The starting design is a nanobody (VHH) that sits across a helix and a strand of its target, a TonB domain protein from Acinetobacter baumannii.

Target sequence: MQQSLVEAEKYKQQYQKKIFKIWNVPPSSVGMSASVKVFLSDTGEIEQIIFLDKEDQKFKSSIEKAIWRASPFVLPSNPEVRKQVRKFNIKFTAK

Starting nanobody: QVQLVESGGGSVQAGGSLRLSCAASGSISSINPMGWYRQAPGKQRELVAAIFRDGFTIYADFVKGRFTISRDNAKNTVYLQMNSLKPEDTAVYYCKARLLVNGDLSKQSSYWGQGTQVTVSS

Computed backbone of the complex, before any changes:
Amino acid sequence: MQQSLVEAEKYKQQYQKKIFKIWNVPPSSVGMSASVKVFLSDTGEIEQIIFLDKEDQKFKSSIEKAIWRASPFVLPSNPEVRKQVRKFNIKFTAK
Amino acid sequence: QVQLVESGGGSVQAGGSLRLSCAASGSISSINPMGWYRQAPGKQRELVAAIFRDGFTIYADFVKGRFTISRDNAKNTVYLQMNSLKPEDTAVYYCKARLLVNGDLSKQSSYWGQGTQVTVSS
């Protein structure tokens, strides 16, 4: 169990890096942050994006589009690790 | 509450073109995004293209510029122009629309069309 959690975290870090690389941060959003839960299909495509904070719609739209453009995400072959990475959280902070 | 009506599928030879349409009806002011998925025999359903109300588009890598998604917000209709079709494009194509209650991303549901067959022969 702990080995699968460590492996899953490595995948989630790769997903975050991919998303942040292509995120176009709106200039009006400096100082904003949002926590987001992402749900993936069995092929690594977007099923659902849930915003956990109430933030500006332009800021949230930029985040949603970044996640969509980064999709699909590569899923691990190990079923236990696969199950864990299909749901992941990201905190976005506009600097 | 939301119904999706697909049209435009059929059979063509490789190199040909088809245009798919999906009209949404019902309480649809909160539909965003709309898109197309496909499922070939023995394969999982996969995204082809999606379009947001503001015109932002996403295409799967396999599209490689051959397909164009567009949206008529007044008609609540999404189109997929499919050019340079290949036998590998043979699949059932499904329209999908995401409904948001009052724009609330925590209250969302998806609706699927019945699917339309696209067959590309060599």

Numbering is sequential along each chain, with no antibody scheme applied. All structures and binding outcomes here are predictions from modelled interfaces, not measurements.

CDR2 lies along the target helix, where F52, F56 and I58 together cover the target's E64, K65, W68 and R69, and D54 forms a salt bridge with K65. In CDR3, R98 pairs with the target's E64, while L105 and Q108 meet the strand at F51 and I49. Framework residues Q44 and L47 engage the target around D42, T43 and E45, and L47 also touches W68.

The first candidate is I58L/L105I. The binder's I58 rests on the target's W68 and R69, and L105 on its F51. One would expect this variant to bind far more weakly than the starting design. L58 keeps the same partners and I105 adds the target's K60, S61 and E64, so the contacts do not explain the drop. The start remains the working design.

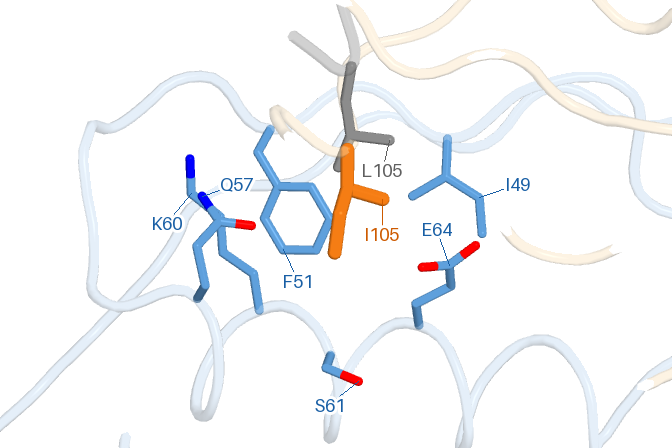
L105I near the target's F51, K60, S61 and E64, with the old side chain gray, the new one orange and target residues blue. In every panel, a dashed line is a polar contact in that particular model; the text goes by what most predictions agree on, which may be fewer bonds.

R98F/Q108S replaces the arginine paired with the target's E64 and the glutamine hydrogen-bonded to its I49 backbone. Grafting these onto the working design leaves its predicted grip about the same. F98 packs on the target's W68, and S108 finds no lasting partner. The pose shifts, with the binder's G103 bonding backbone to backbone with the target's F51 and L105 moving to the target's I50. Gains and losses may cancel, and the pair is not kept.

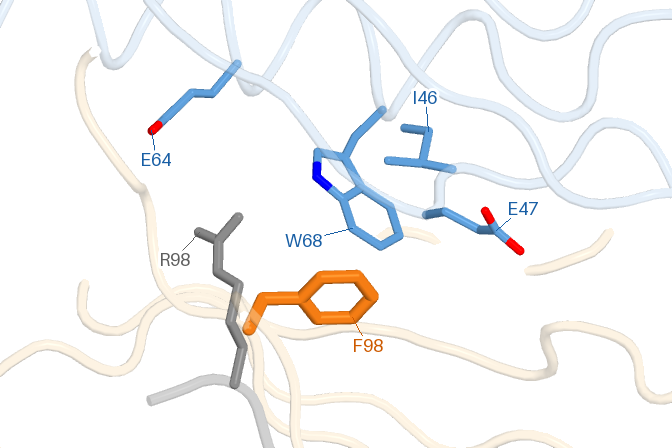
R98F with the target's I46, E47, E64 and W68.

P33A/T57A changes a CDR1 proline that grazes the target's W68 and a CDR2 threonine with no stable target contact. With these applied, predicted binding falls sharply, and no reliable pose emerges. Such sparse contacts cannot account for that, though either residue might help shape its loop.

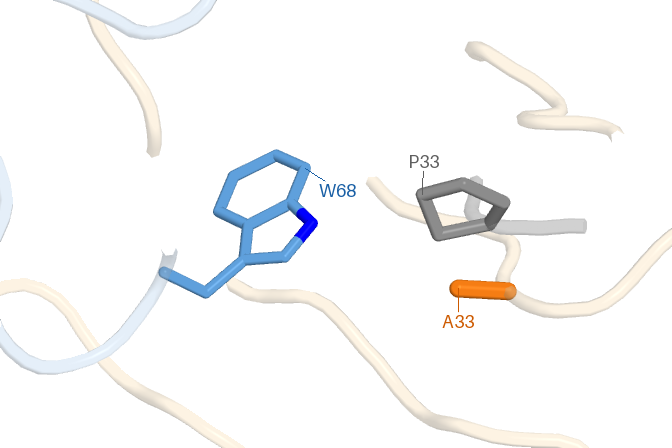
P33A beside the target's W68.

In F52I/F56L, aliphatic side chains replace two rings: F52 lies on the target's E64 and W68, and F56 on its K65 and R69. The prediction is much weaker binding, with no trustworthy placement. Broad, flat rings probably cover the long side chains of this helix better than branched ones, although the two changes cannot be separated.

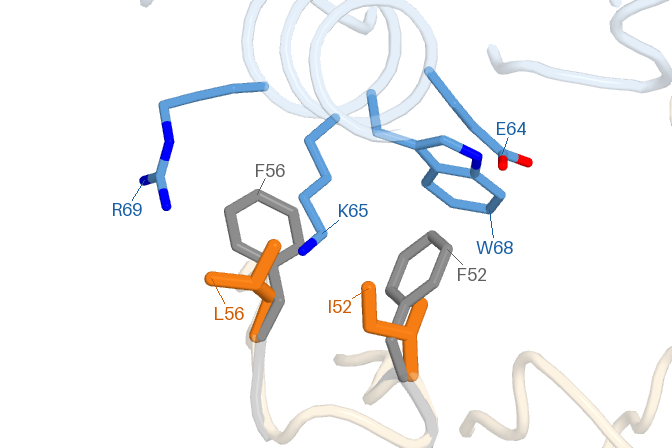
F52I/F56L laid onto the working design's pose, with the target's E64, K65, W68 and R69.

A50I/R98F enlarges a binder alanine that only brushes the target's W68 and again replaces the arginine paired with E64. The models have this variant binding more tightly, and it becomes the working design. Both new side chains pack on W68, plausibly burying its indole more fully. The pose shifts: N102 bonds to the target's K60, G103 to its F51 backbone, and L105 moves from F51 to the target's I50, while the binder's Q44 and Q108 lose their hydrogen bonds. R98F was neutral alongside Q108S, so its partner seems to matter.

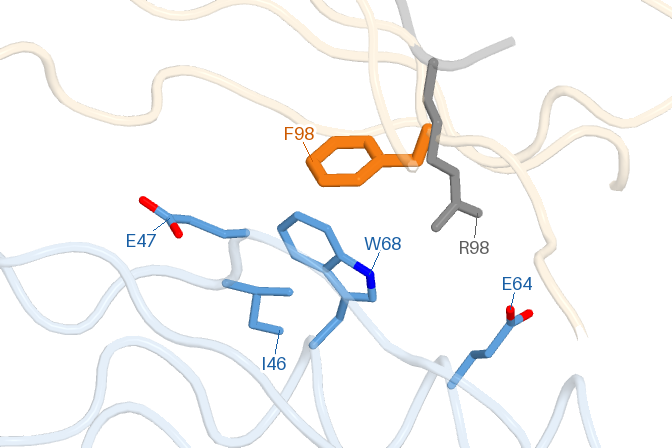
R98F among the target's I46, E47, E64 and W68.

D54W/F98D alters the aspartate bridging to the target's K65 and the phenylalanine now on W68. These changes greatly loosen the predicted grip, and the nanobody has no convincing pose. Removing a salt bridge and putting a carboxylate beside an indole, near the target's acidic E47 and E64, could each be costly.

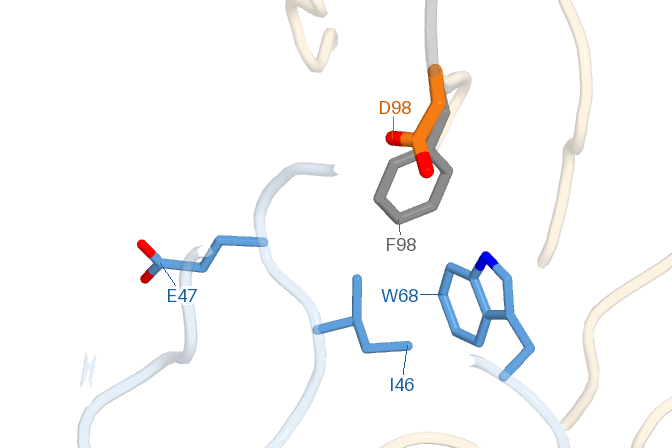
F98D laid onto the working design's pose, near the target's I46, E47 and W68.

F56Y/K107T adds a hydroxyl to the ring lying on the target's K65 and R69, and shortens a lysine that skims its Q48. Computed binding stays about level, so the working design stands. Y56 preserves the packing and adds a hydrogen bond to R69, while T107 remains marginal. An exposed hydrogen bond may gain little, since water already satisfies both partners.

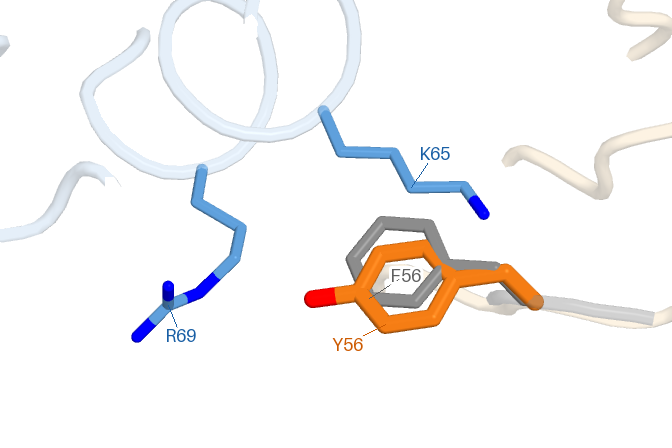
F56Y against the target's K65 and R69.

D54E/F56Y lengthens the acid paired with the target's K65 and again puts tyrosine in place of the phenylalanine on K65 and R69. Here the prediction is that binding is far down. Yet E54 keeps the salt bridge and bonds to the target's S61, Y56 bonds to R69, and the binder's L47 gains contact with W68. Nothing in these contacts explains the loss. F56Y was just tolerated, which casts suspicion on the glutamate or on the combination.

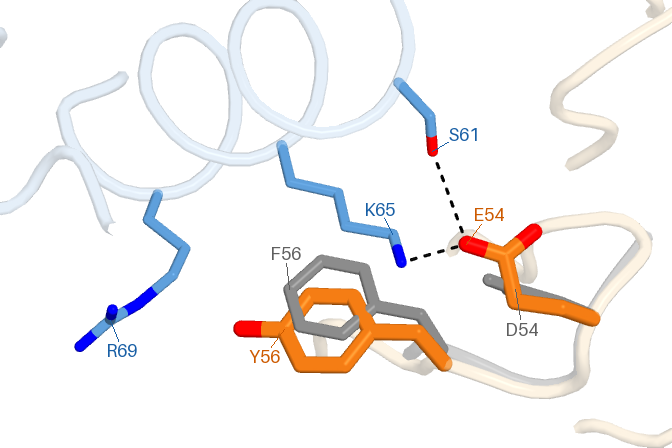
D54E/F56Y with the target's S61, K65 and R69.

F98R/K107Y returns arginine to the site packed against the target's W68 and replaces the lysine at the edge of Q48. One would expect weaker binding than the working design's. R98 recovers its salt bridge with E64, the binder's D104 pairs with the target's K60, and Y107 only grazes the target's K54. But the pose shifts, and besides the ring on W68 it gives up contacts made by the binder's P33, F52 and N102. The new ion pairs apparently do not repay those losses.

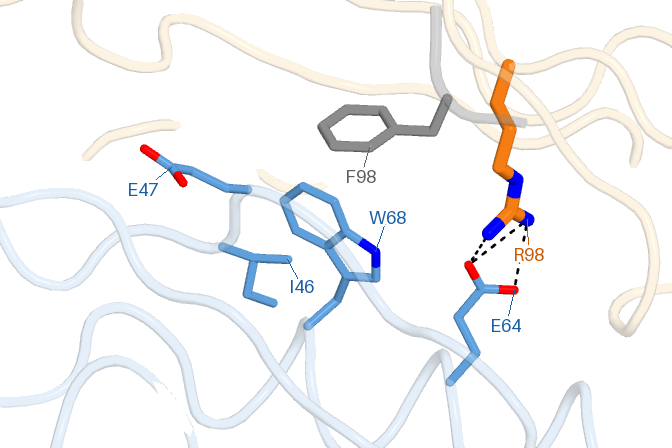
F98R with the target's I46, E47, E64 and W68.

P33I/I58V changes two binder residues that both lean on the target's W68 in the working design. Introducing them improves the predicted grip, and both are carried forward. I33 packs on W68, V58 on W68 and R69, and the binder's N32 gains a hydrogen bond to E64, although N102, G103 and S109 lose theirs. A better fit around the tryptophan is the likely reason, with neither change individually credited. Proline is evidently not essential at position 33.

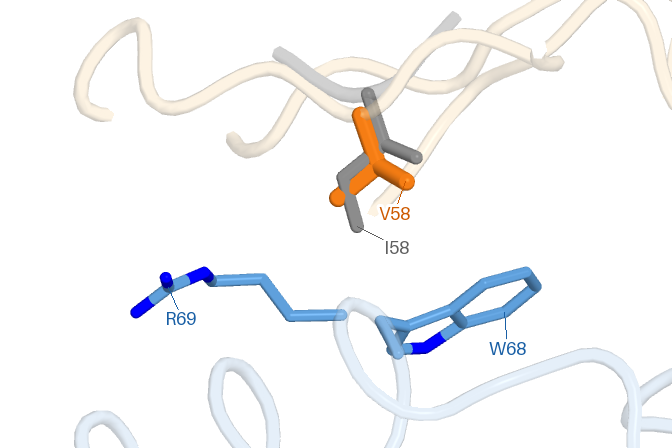
I58V next to the target's W68 and R69.

D54E/S109A extends the acid bridging to the target's K65 and trims a serine that now has no regular partner. With this pair, modelled binding goes down. E54 still reaches K65 and A109 makes no steady contact, so the cause is not visible. The more flexible glutamate may cost more to hold in place.

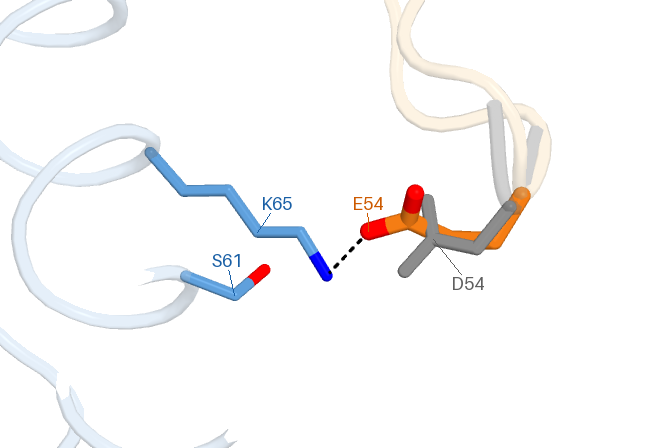
D54E near the target's S61 and K65.

F52V/S109K shrinks the ring spanning the target's E64, K65 and W68 and puts lysine at that same unengaged serine. The computed result is far weaker binding, with no dependable pose. Valine probably leaves a gap against the helix, though the lysine may contribute.

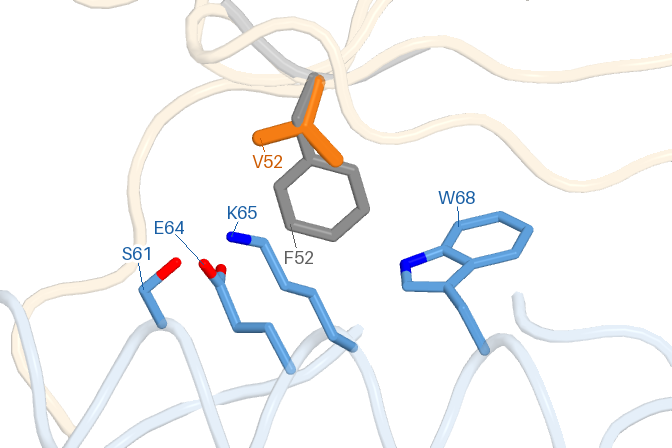
F52V laid onto the working design's pose, facing the target's S61, E64, K65 and W68.

F52D/S109T puts an acid in place of the ring on the target's E64, K65 and W68, with a milder change at the free serine. This variant is expected to bind much more weakly, and again cannot be placed with confidence. Aspartate might in principle pair with K65, but it would lose the ring's packing and bring a negative charge close to E64.

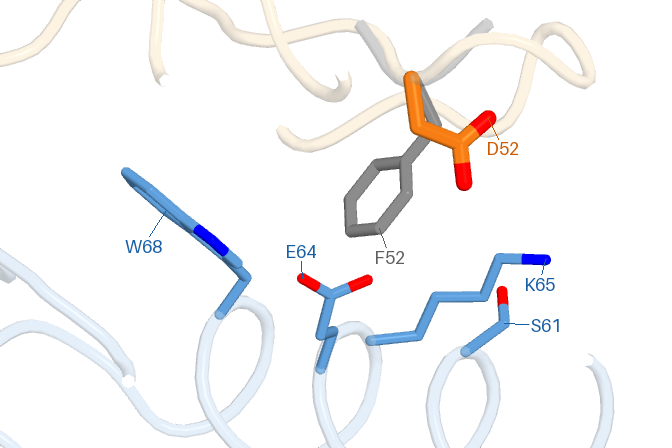
F52D laid onto the working design's pose, by the target's S61, E64, K65 and W68.

F98Y/G103I changes the phenylalanine on the target's W68 and a glycine that no longer holds a target contact. The predicted grip is essentially unchanged, and neither is adopted. Y98 stays on W68, suggesting room for a hydroxyl. I103 bonds to the backbone of the target's F51 and packs on its L52, and the binder's N102 and S109 regain their hydrogen bonds, all without evident benefit.

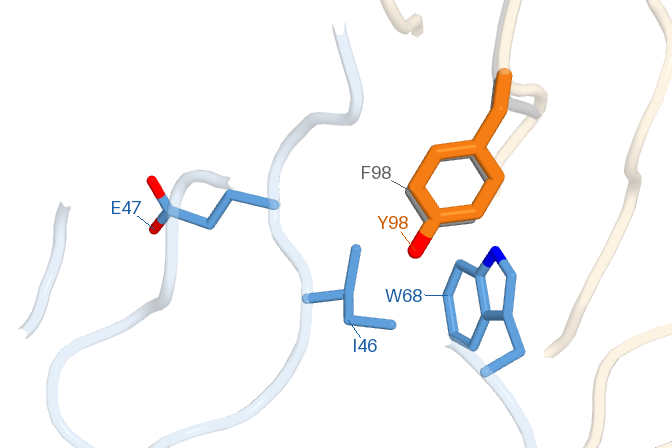
F98Y alongside the target's I46, E47 and W68.

F52Y/V58T adds polarity at the ring on the target's E64, K65 and W68 and at the valine on W68 and R69. Predicted binding drops steeply, and no credible pose is found. Both changes bring hydroxyls toward the tryptophan, where they may be buried without partners. Either could be responsible.

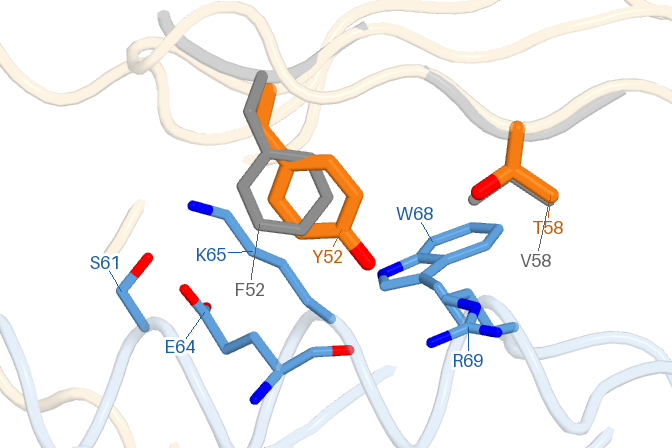
F52Y/V58T laid onto the working design's pose, with the target's S61, E64, K65, W68 and R69.

D54E/F98L combines the longer acid at the salt bridge to the target's K65 with a leucine for the ring on W68. The prediction here is flat, and the working design stays. E54 keeps the bridge and L98 hardly reaches W68, while the binder's L105 and S106 pick up the target's S61 and K60, perhaps in compensation. So glutamate at 54 is tolerable in some company, and position 98 does not strictly require a ring.

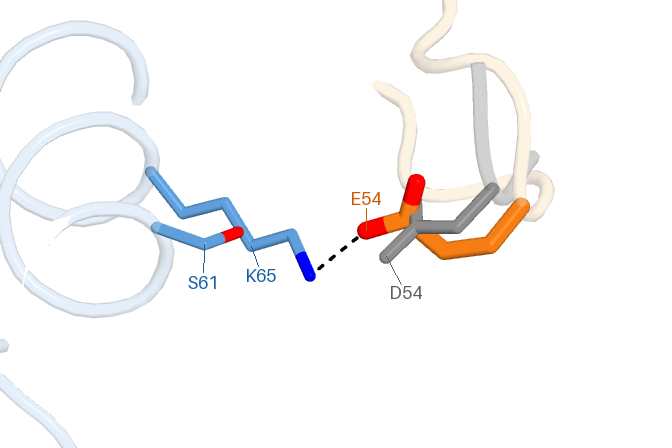
D54E with the target's S61 and K65.

F56W/L100Y enlarges the ring on the target's K65 and R69 and replaces a CDR3 leucine that just brushes its Q57. One would expect this variant to bind more tightly, and it becomes the working design. W56 keeps the same partners. Y100 packs on the target's F51 and K60 and hydrogen-bonds to E64 and the I49 backbone, while the binder's L105 adds a backbone bond with F51 and packing on E55. Tying strand to helix through the tyrosine is an attractive explanation, but the broader tryptophan may share the credit.

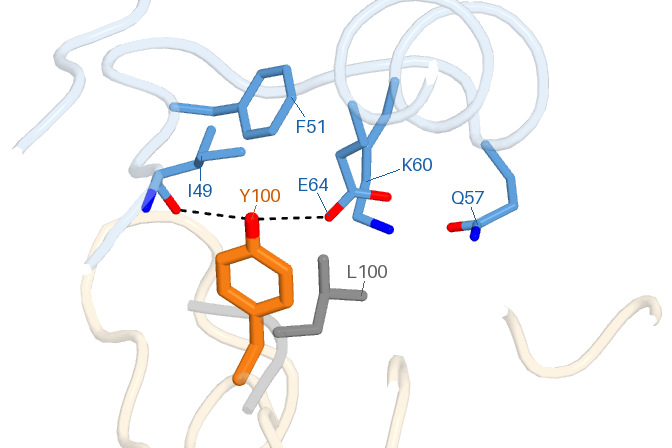
L100Y among the target's I49, F51, Q57, K60 and E64.

The best design overall is therefore P33I/A50I/F56W/I58V/R98F/L100Y, with a confidently modelled interface and far stronger predicted binding than the start.

Final nanobody: QVQLVESGGGSVQAGGSLRLSCAASGSISSINIMGWYRQAPGKQRELVAIIFRDGWTVYADFVKGRFTISRDNAKNTVYLQMNSLKPEDTAVYYCKAFLYVNGDLSKQSSYWGQGTQVTVSS

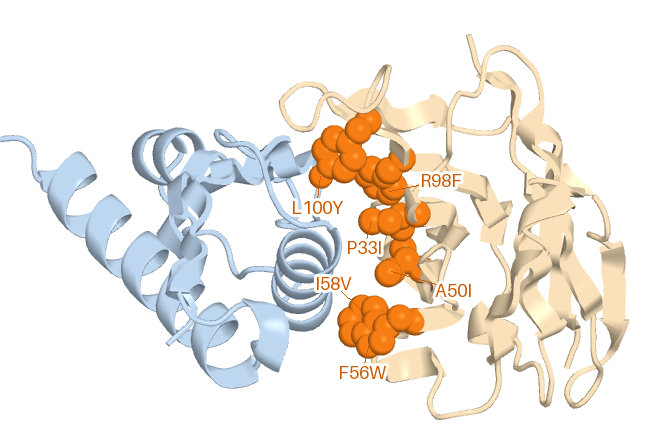
The whole final complex, with the target pale blue, the binder pale orange and side chains that differ from the start as orange spheres.

What the predictions favor on this target is, above all, a close hydrophobic enclosure of W68, supplied by the binder's I33, I50, F52, V58 and F98. Position 52 appears to want phenylalanine, since every candidate replacing it lost its pose, though each carried a second change. Position 98 is more forgiving, with phenylalanine, tyrosine and leucine all workable. Along the helix, the models favor an aromatic ring at 56 over the target's K65 and R69, with aspartate at 54 the safest partner for K65. Toward the strand, they favor tyrosine at 100 between the target's F51 and K60, supported by L105 and Q108 bonding to the strand's backbone, while framework Q44 and L47 hold the loop at T43 and E45.

The predictions argue against charge at 52 or 98 in the matured design, small side chains at 52, and adding hydroxyls at 52 and 58 together. They also give no reason to chase extra contacts for their own sake, since several candidates gain hydrogen bonds or salt bridges and are computed to bind no better, or worse.